Researcher: The target is a (P)ppGpp synthase/HD superfamily hydrolase from Hyphomicrobiales: MTMLRDAITMAALAHDGQTDKIGAPYIFHPLRVASTFSDEMLQVIAVLHDVVEDTDTALSDIDARFPQAVVNAVEALTRRSEESYKKFIDRVALNPNARLVKIADIRDNLRPGRTPSSAV

The starting antibody Fv, numbered sequentially along each chain, is: VH: QVQLQESGPGLVKPSETLSLTCAVSGHSISEDYKYGWIRQPPGRGLEWIGSIRSRGSISTNPSLKSRATISVDTSKNQFSLKLNSVTAADTAVYYCARLDHTTKLFAYWGQGTLVTVSS VL: DIQLTQSPSFLSASVGDRVTIICRASQGAGSNAAWYQQKPGKAPKLLIYATSNLVSGVPSRFSGSGSGTEFTLTISSLQPEDFATYYCQQRRGALFTFGQGTKVEIK

The predicted pose of the binder on its target:
């Protein structure tokens, strides 16, 4: 629980002021994704999966606080420069933890009231 | 190359809604880049309005959050700004822009469009 | 709620001069700075990111430095094409903030 608490604290601070497309606090999205897992490692990765993508959080900030498996999965879930979306998804699929989190992420993005543009 | 082009009315009456669209070419907006709107009053500095990632979060300048709405239309390969209840202070050149993934900063800009709020 | 203040707001210099522009942030924890150049009638152009990294294609006479609350853009030998307004910019979390700008005029 200490690891999950630290992840939730980091994500809540990082996503402060961000919203989803219906105006709800953005932090609810990673929390919903995390809630689909019972495994703490997957919950931590899910909570953190957008902090590098959507905020000024660096991978080094995560590396300072979390195990390498978390760092590797969040890195895999972060788009690279010059990387097509298809190449990105193919790369995510190579990390078992990132793959599971990405599937749950896509499901949450397809909830009623979300745009279908996130479909894979 | 990515190209961004603003479009919309150049004149808006006070108290009405300013509506702008940015057409994205050179890639599909479903590539999940982050896009934003920045404005510049004549003779003044740059002000970030807000940002959107098509599969993710929306961020808005706290000073404009009550009035500004940013949205994406993937079928038209466009993103948009609506700014409600405009006044003369909203007269500006409006730019749309896209982040670069490496720098995490706006590196690709439209040419800008002047919107005048008549008073 | 970050504010960026640039100094000077205006400067006039000769070709070949060394020009220094300072950007001060109201808060400093763990910050980086970026610098944009804007010529009249044109969109801003990103010059420097992460305080000191030049964007590809930017001339080496441009350099950036700083930490904490103070950041500096330096043009080591001013050229006629460097007539422009320069903006510092910071990103904090999801927010983007620009300085008020420094107009550089070449004699």
């Amino acid at each position: 629980m200490t690891m999950l608490r630290d992840a939730i604290t980091m994500a809540a601070l990082a996503h402060d002021g961000q919203t989803d497309k219906i105006g709800a606090p953005y932090i609810f999205h990673p929390l919903r994704v995390a809630s689909t897992f019972s495994d703490e490692m997957l919950q931590v990765i899910a909570v953190l999966h957008d902090v590098v993508e959507d905020t000024d959080t660096a991978l080094s900030d995560i590396d300072a606080r979390f195990p390498q498996a978390v760092v590797n999965a969040v890195e895999a879930l972060t788009r690279r420069s010059e990387e097509s979306y298809k190449k990105f998804i193919d790369r995510v699929a190579l990390n078992p933890n990132a793959r599971l989190v990405k599937i749950a992420d896509i499901r949450d993005n397809l909830r009623p009231g979300r745009t279908p543009s996130s479909a894979v | 190359q990515v190209q961004l082009q603003e479009s919309g009315p150049g004149l808006v009456k006070p108290s009405e809604t300013l509506s702008l669209t940015c057409a994205v070419s050179g890639h599909s907006i479903s590539e999940d880049y982050k896009y934003g709107w920045i404005r510049q009053p004549p003779g003044r500095g740059l002000e970030w309005i807000g940002s959107i990632r098509s599969r993710g979060s929306i961020s808005t300048n706290p000073s404009l959050k009550s009035r500004a709405t940013i949205s994406v239309d993937t079928s038209k390969n466009q993103f948009s700004l609506k700014l409600n209840s405009v006044t003369a202070a909203d007269t500006a050149v409006y730019y749309c822009a896209r982040l670069d993934h490496t720098t995490k900063l706006f590196a690709y800009w439209g040419q800008g469009t002047l919107v005048t709020v008549s008073s | 709620d970050i504010q960026l203040t640039q100094s000077p707001s205006f400067l006039s210099a000769s070709v070949g001069d060394r020009v220094t522009i300072i950007c001060r942030a109201s808060q400093g924890a763990g910050s980086n700075a970026a610098w944009y150049q804007q010529k009249p009638g044109k969109a801003p152009k990103l010059l420097i990111y992460a305080t000191s990294n030049l964007v590809s294609g930017v001339p080496s006479r441009f350099s950036g430095s700083g930490s904490g609350t103070e950041f500096t853009l330096t043009i080591s030998s001013l050229q006629p094409e460097d007539f422009a307004t320069y903006y510092c910019q910071q990103r904090r979390g999801a927010l983007f903030t620009f300085g008020q700008g420094t107009k550089v005029e070449i004699k």

Modeller: Every structure here is modelled, and every binding outcome is predicted from those structures rather than measured.

Researcher: With H: and L: marking the binder's heavy and light chains, and target residues unprefixed, what does H:H101R do? This CDR-H3 histidine rests against R79, R80 and S81.

Modeller: Computed binding goes up, and this mutant becomes the reference for further substitutions. The arginine still lies against R79 and S81 and adds a salt bridge to E53. That pairing probably outweighs the nearby positive charge of R79 and the loss of packing by H:E31 and H:D32 against Y85.

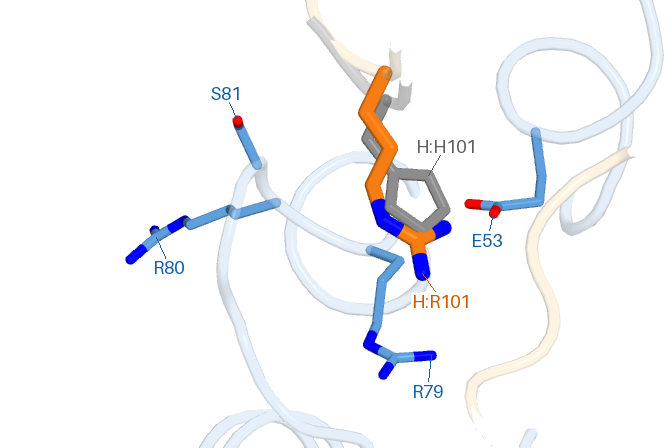
H:H101R beside E53, R79, R80 and S81, with the old side chain gray, the new one orange and target residues blue. In every panel, a dashed line is a polar contact in that particular model; the description keeps to bonds found in a majority of the models.

Researcher: What about H:E31S+H:D32G in CDR-H1? H:E31 forms a salt bridge with R79, hydrogen-bonds to it through its own backbone, and also bonds to the Y85 backbone. H:D32 only grazes R79.

Modeller: Computed binding goes down sharply, so the reference stands. Serine retains just the backbone bond to R79. In CDR-H2, H:S54 loses its bond to K21 and H:R55 leaves Y85. The missing salt bridge and a more flexible loop could both contribute, but this pair cannot separate them.

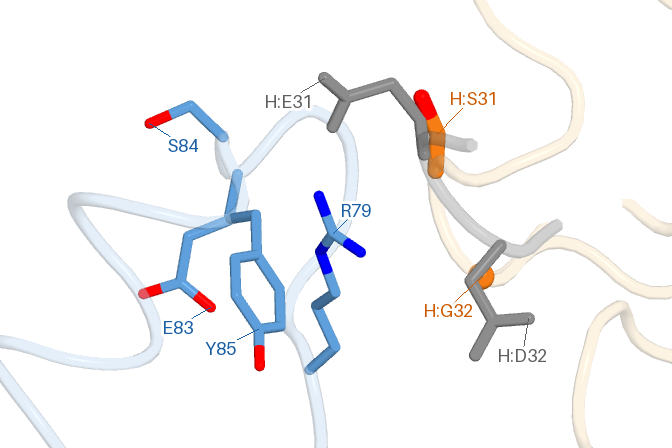
H:E31S+H:D32G with target residues R79, E83, S84 and Y85.

Researcher: L:G30, in CDR-L1, has no consistent contact with the target. How does L:G30S fare?

Modeller: Computed binding stays about level, and the glycine is kept. Serine finds no lasting partner either, presumably because the position lies outside the interface.

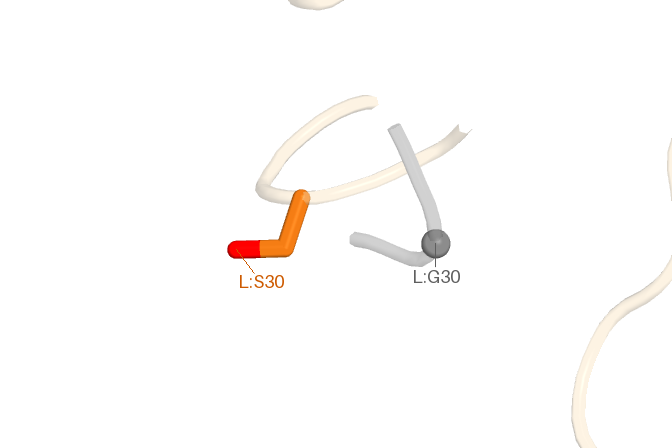
L:G30S, with the old binder overlaid on the new pose and no target residue near enough to draw.

Researcher: And H:E31L+H:I58V? The glutamate holds R79 and Y85, while H:I58 in CDR-H2 pairs backbone to backbone with T19 and leans on K21.

Modeller: This mutant is set aside because computed binding goes down. Valine preserves the isoleucine's contacts, whereas leucine cannot make the salt bridge or the bond to Y85. Framework residue H:K65 also loses its bond to G17. I suspect the missing carboxylate, though neither substitution appears alone.

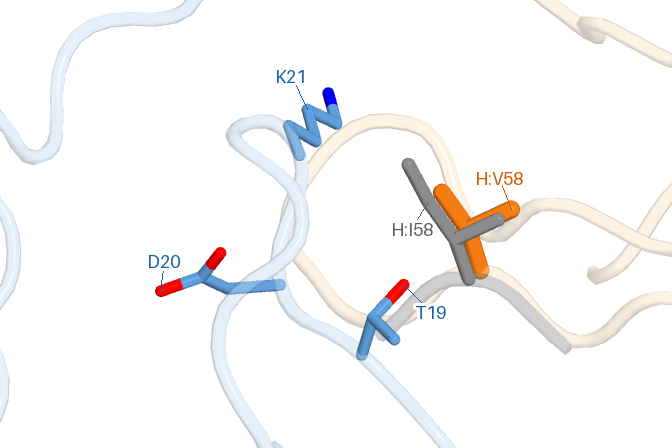
H:I58V with target residues T19, D20 and K21.

Researcher: Take H:E31W+H:S57F. Besides that same glutamate, it replaces a CDR-H2 serine that hydrogen-bonds to Q18 and D54 and sits against Q18 and Y26.

Modeller: Computed binding goes down a long way, and neither is kept. Tryptophan lies along E82, E83 and S84 but gives up the salt bridge and the Y85 bond. Phenylalanine meets D20 and Y26 without the serine's hydrogen bonds, and H:S59 loses Q18 too. The added aromatic surface apparently cannot repay the lost polar contacts.

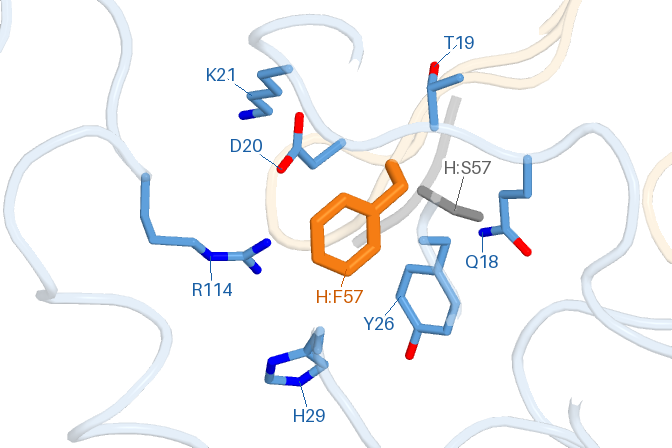
H:S57F among target residues including Q18, D20, K21 and Y26.

Researcher: What happens with H:D32A alone, where the aspartate just brushes R79?

Modeller: Computed binding goes down steeply, so the aspartate stays. Alanine makes only glancing contact with E53 and R79, which explains little. Elsewhere, H:S54 loses its bond to K21, H:R55 leaves Y85 and H:S57 loses its bond to Q18. The aspartate may help position the neighboring loop.

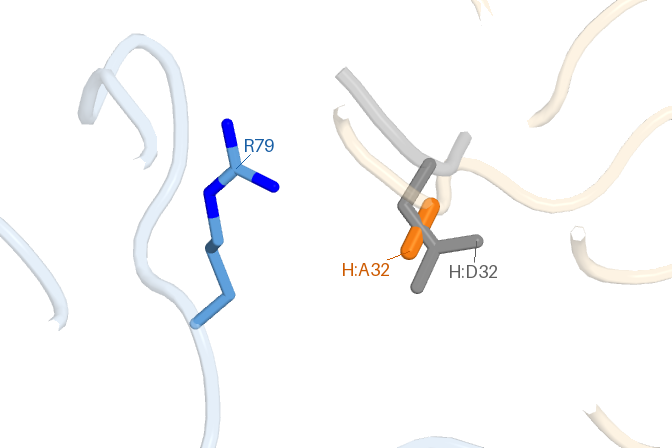
H:D32A near target residue R79.

Researcher: How about H:S54T+L:L95F? The CDR-H2 serine bonds to K21 through its backbone, and the CDR-L3 leucine has no regular target partner.

Modeller: Here computed binding goes up, and both substitutions join the reference. Threonine keeps the K21 bond, and phenylalanine settles against G17. H:I52 and the H:R53 backbone now engage K21, and H:R53 presses against D54, although H:K65 lets go of G17. A ring covering the exposed glycine backbone and a better-seated CDR-H2 are both plausible causes.

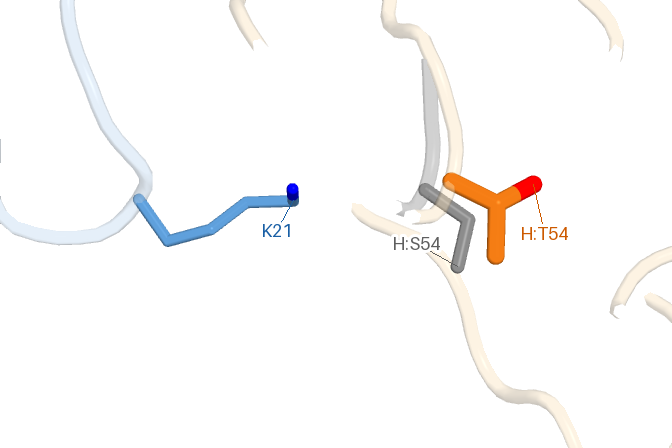
H:S54T next to target residue K21.

Researcher: What comes of H:E31K+H:D32S? The glutamate still holds R79 and Y85, and the aspartate still skims R79.

Modeller: Computed binding goes down by a wide margin, leaving the reference unchanged. Lysine keeps the backbone bond and lies against R79, but puts a positive charge where the salt bridge was, which is probably unfavorable. H:I52, H:R53 and H:T54 all lose contacts with K21. Whether H:D32 becomes glycine, alanine or serine, the bond from H:54 to K21 disappears, consistent with a structural role for the aspartate.

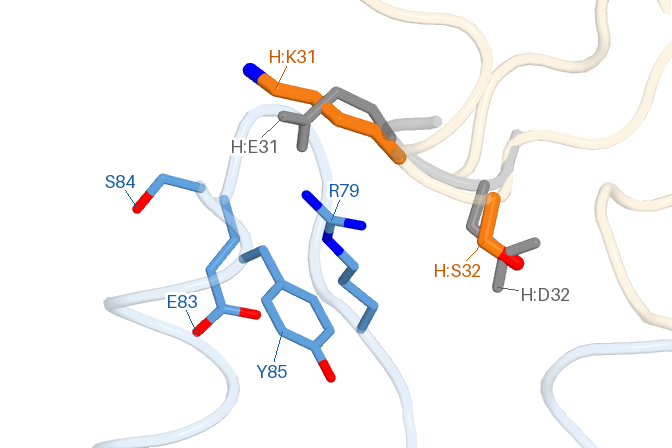
H:E31K+H:D32S alongside R79, E83, S84 and Y85 of the target.

Researcher: L:F95 now rests on G17. What does L:F95Y change?

Modeller: Computed binding is essentially unchanged, so phenylalanine remains. Tyrosine only skirts D16 and G17, while H:K65 regains its bond to the G17 backbone. Those changes may offset each other.

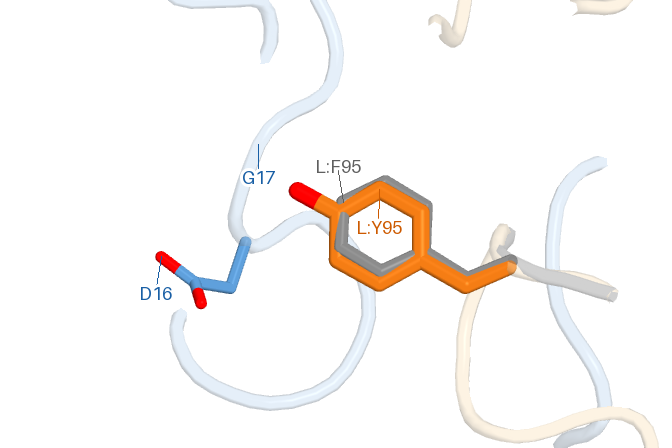
L:F95Y with target residues D16 and G17.

Researcher: And H:R55P, replacing the CDR-H2 arginine that lies against Y85?

Modeller: With proline, computed binding goes down, and the arginine is retained. Proline scarcely reaches N109. H:E31 loses its bond to Y85, H:R53 loses its bond to K21, and H:K34 shifts toward E53. Proline restricts the backbone and lacks an amide hydrogen, so it may distort the loop and its neighbors.

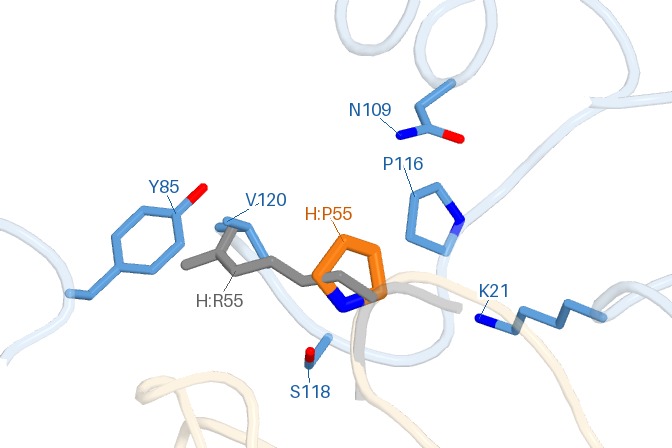
H:R55P amid target residues including K21, Y85, N109 and S118.

Researcher: In CDR-L3, L:R91 bonds to the D54 backbone and contacts T55 and D56, while L:A94 touches Q18. What is predicted for L:R91L+L:A94G?

Modeller: Computed binding goes up, making this mutant the reference. Leucine keeps only the packing against D56, and glycine has faint contact with A14, Q18, D54 and T55. H:K34 also loses its salt bridge to D54. These contacts do not explain the gain, and neither substitution can be credited alone.

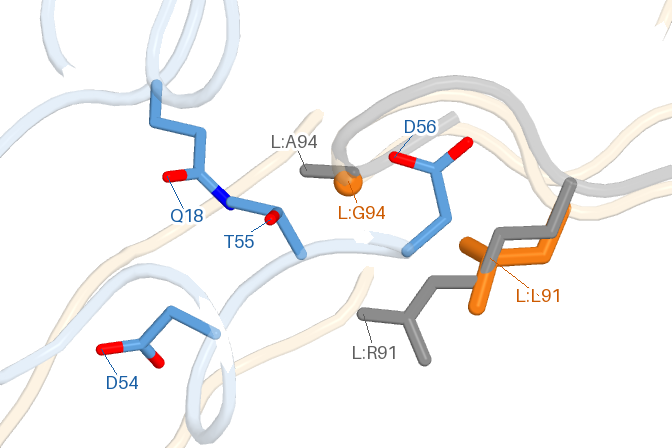
L:R91L+L:A94G with target residues Q18, D54, T55 and D56.

Researcher: H:R55 still sits against Y85. How does H:R55K compare?

Modeller: Computed binding holds roughly steady, and the reference keeps arginine. Lysine makes only light contact with K21, Y85 and N109. Close packing against Y85 therefore seems dispensable here, which suggests that proline's cost came from backbone shape or the lost charge.

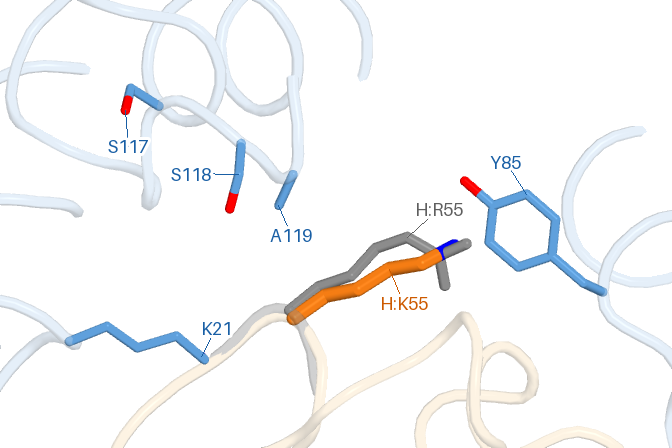
H:R55K near target residues including K21, Y85 and S118.

Researcher: What about H:I58L+H:S59R in CDR-H2? The isoleucine contacts T19 and K21, and the serine hydrogen-bonds to Q18.

Modeller: Computed binding goes down heavily, and both are dropped. Arginine reaches the backbones of A14 and D16 and lies along Q18 without bonding to it. Leucine keeps the T19 backbone bond but loses K21, as do H:I52, H:R53 and H:G56. The bulkier arginine or the differently branched leucine may pull the loop away from K21.

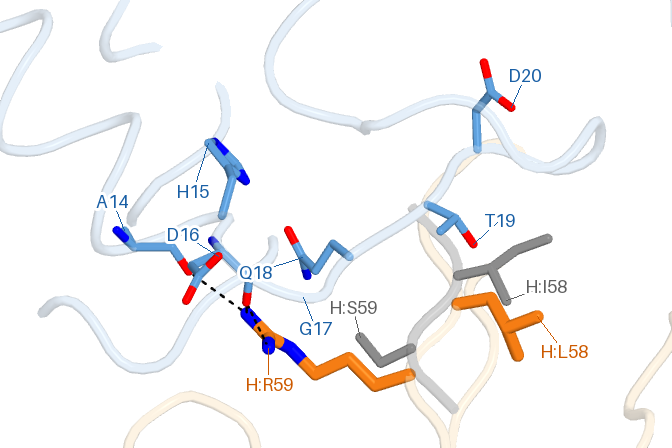
H:I58L+H:S59R beside the target stretch from A14 to D20.

Researcher: H:K104 in CDR-H3 bonds to the backbones of V52, T55 and T57 and nestles against V52. What does H:K104M do?

Modeller: It sends computed binding far down, so lysine stays. Methionine retains only a marginal touch on V52. It is similar in length but cannot donate hydrogen bonds, so the lysine's ammonium group, held among backbone carbonyls, is probably what matters.

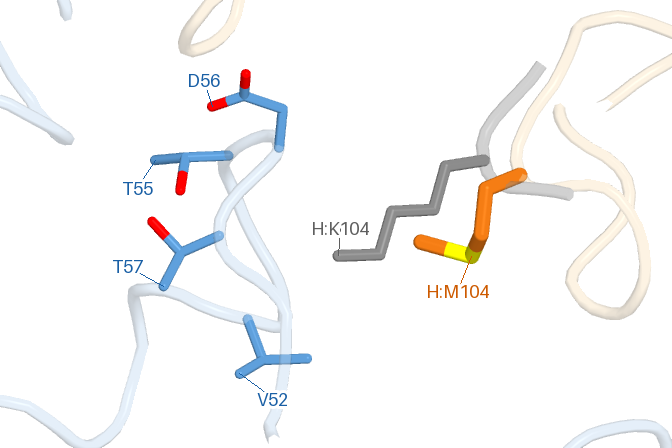
H:K104M with target residues V52, T55, D56 and T57.

Researcher: Which design comes out best overall?

Modeller: The one carrying H:H101R+H:S54T+L:L95F+L:R91L+L:A94G. Its computed binding is far above the starting design's, and its interface is confidently predicted.

Its sequence is: VH: QVQLQESGPGLVKPSETLSLTCAVSGHSISEDYKYGWIRQPPGRGLEWIGSIRTRGSISTNPSLKSRATISVDTSKNQFSLKLNSVTAADTAVYYCARLDRTTKLFAYWGQGTLVTVSS VL: DIQLTQSPSFLSASVGDRVTIICRASQGAGSNAAWYQQKPGKAPKLLIYATSNLVSGVPSRFSGSGSGTEFTLTISSLQPEDFATYYCQQLRGGFFTFGQGTKVEIK

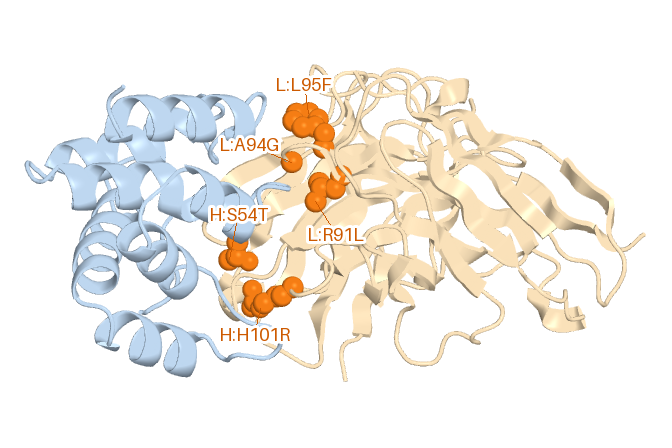
The whole final complex, with the target pale blue, the binder pale orange and side chains that differ from the start as orange spheres.

Researcher: So what does this target want from a binder?

Modeller: The predictions favor positive heavy-chain residues around the target's acidic stretch: H:R53 at D50 and D54, H:R101 at E53, and H:K104 at the backbones of V52, T55 and T57. In CDR-H1 they favor acids. H:E31 pairs with R79, though it is only ever replaced alongside another residue, and H:D32 matters despite little direct contact.

In CDR-H2 they favor a close fit along Q18, T19 and K21, with small hydroxyl side chains at H:54, H:57 and H:59, isoleucine at H:58, and arginine or lysine at H:55. In CDR-L3, where L:G93 bonds to D56, the preferred combination has leucine at L:91, glycine at L:94 and an aromatic ring at L:95. Many of these preferences rest on paired substitutions.

The predictions argue against removing the CDR-H1 acids, neutralizing H:K104, placing proline at H:55, or crowding H:57 and H:59 with large side chains.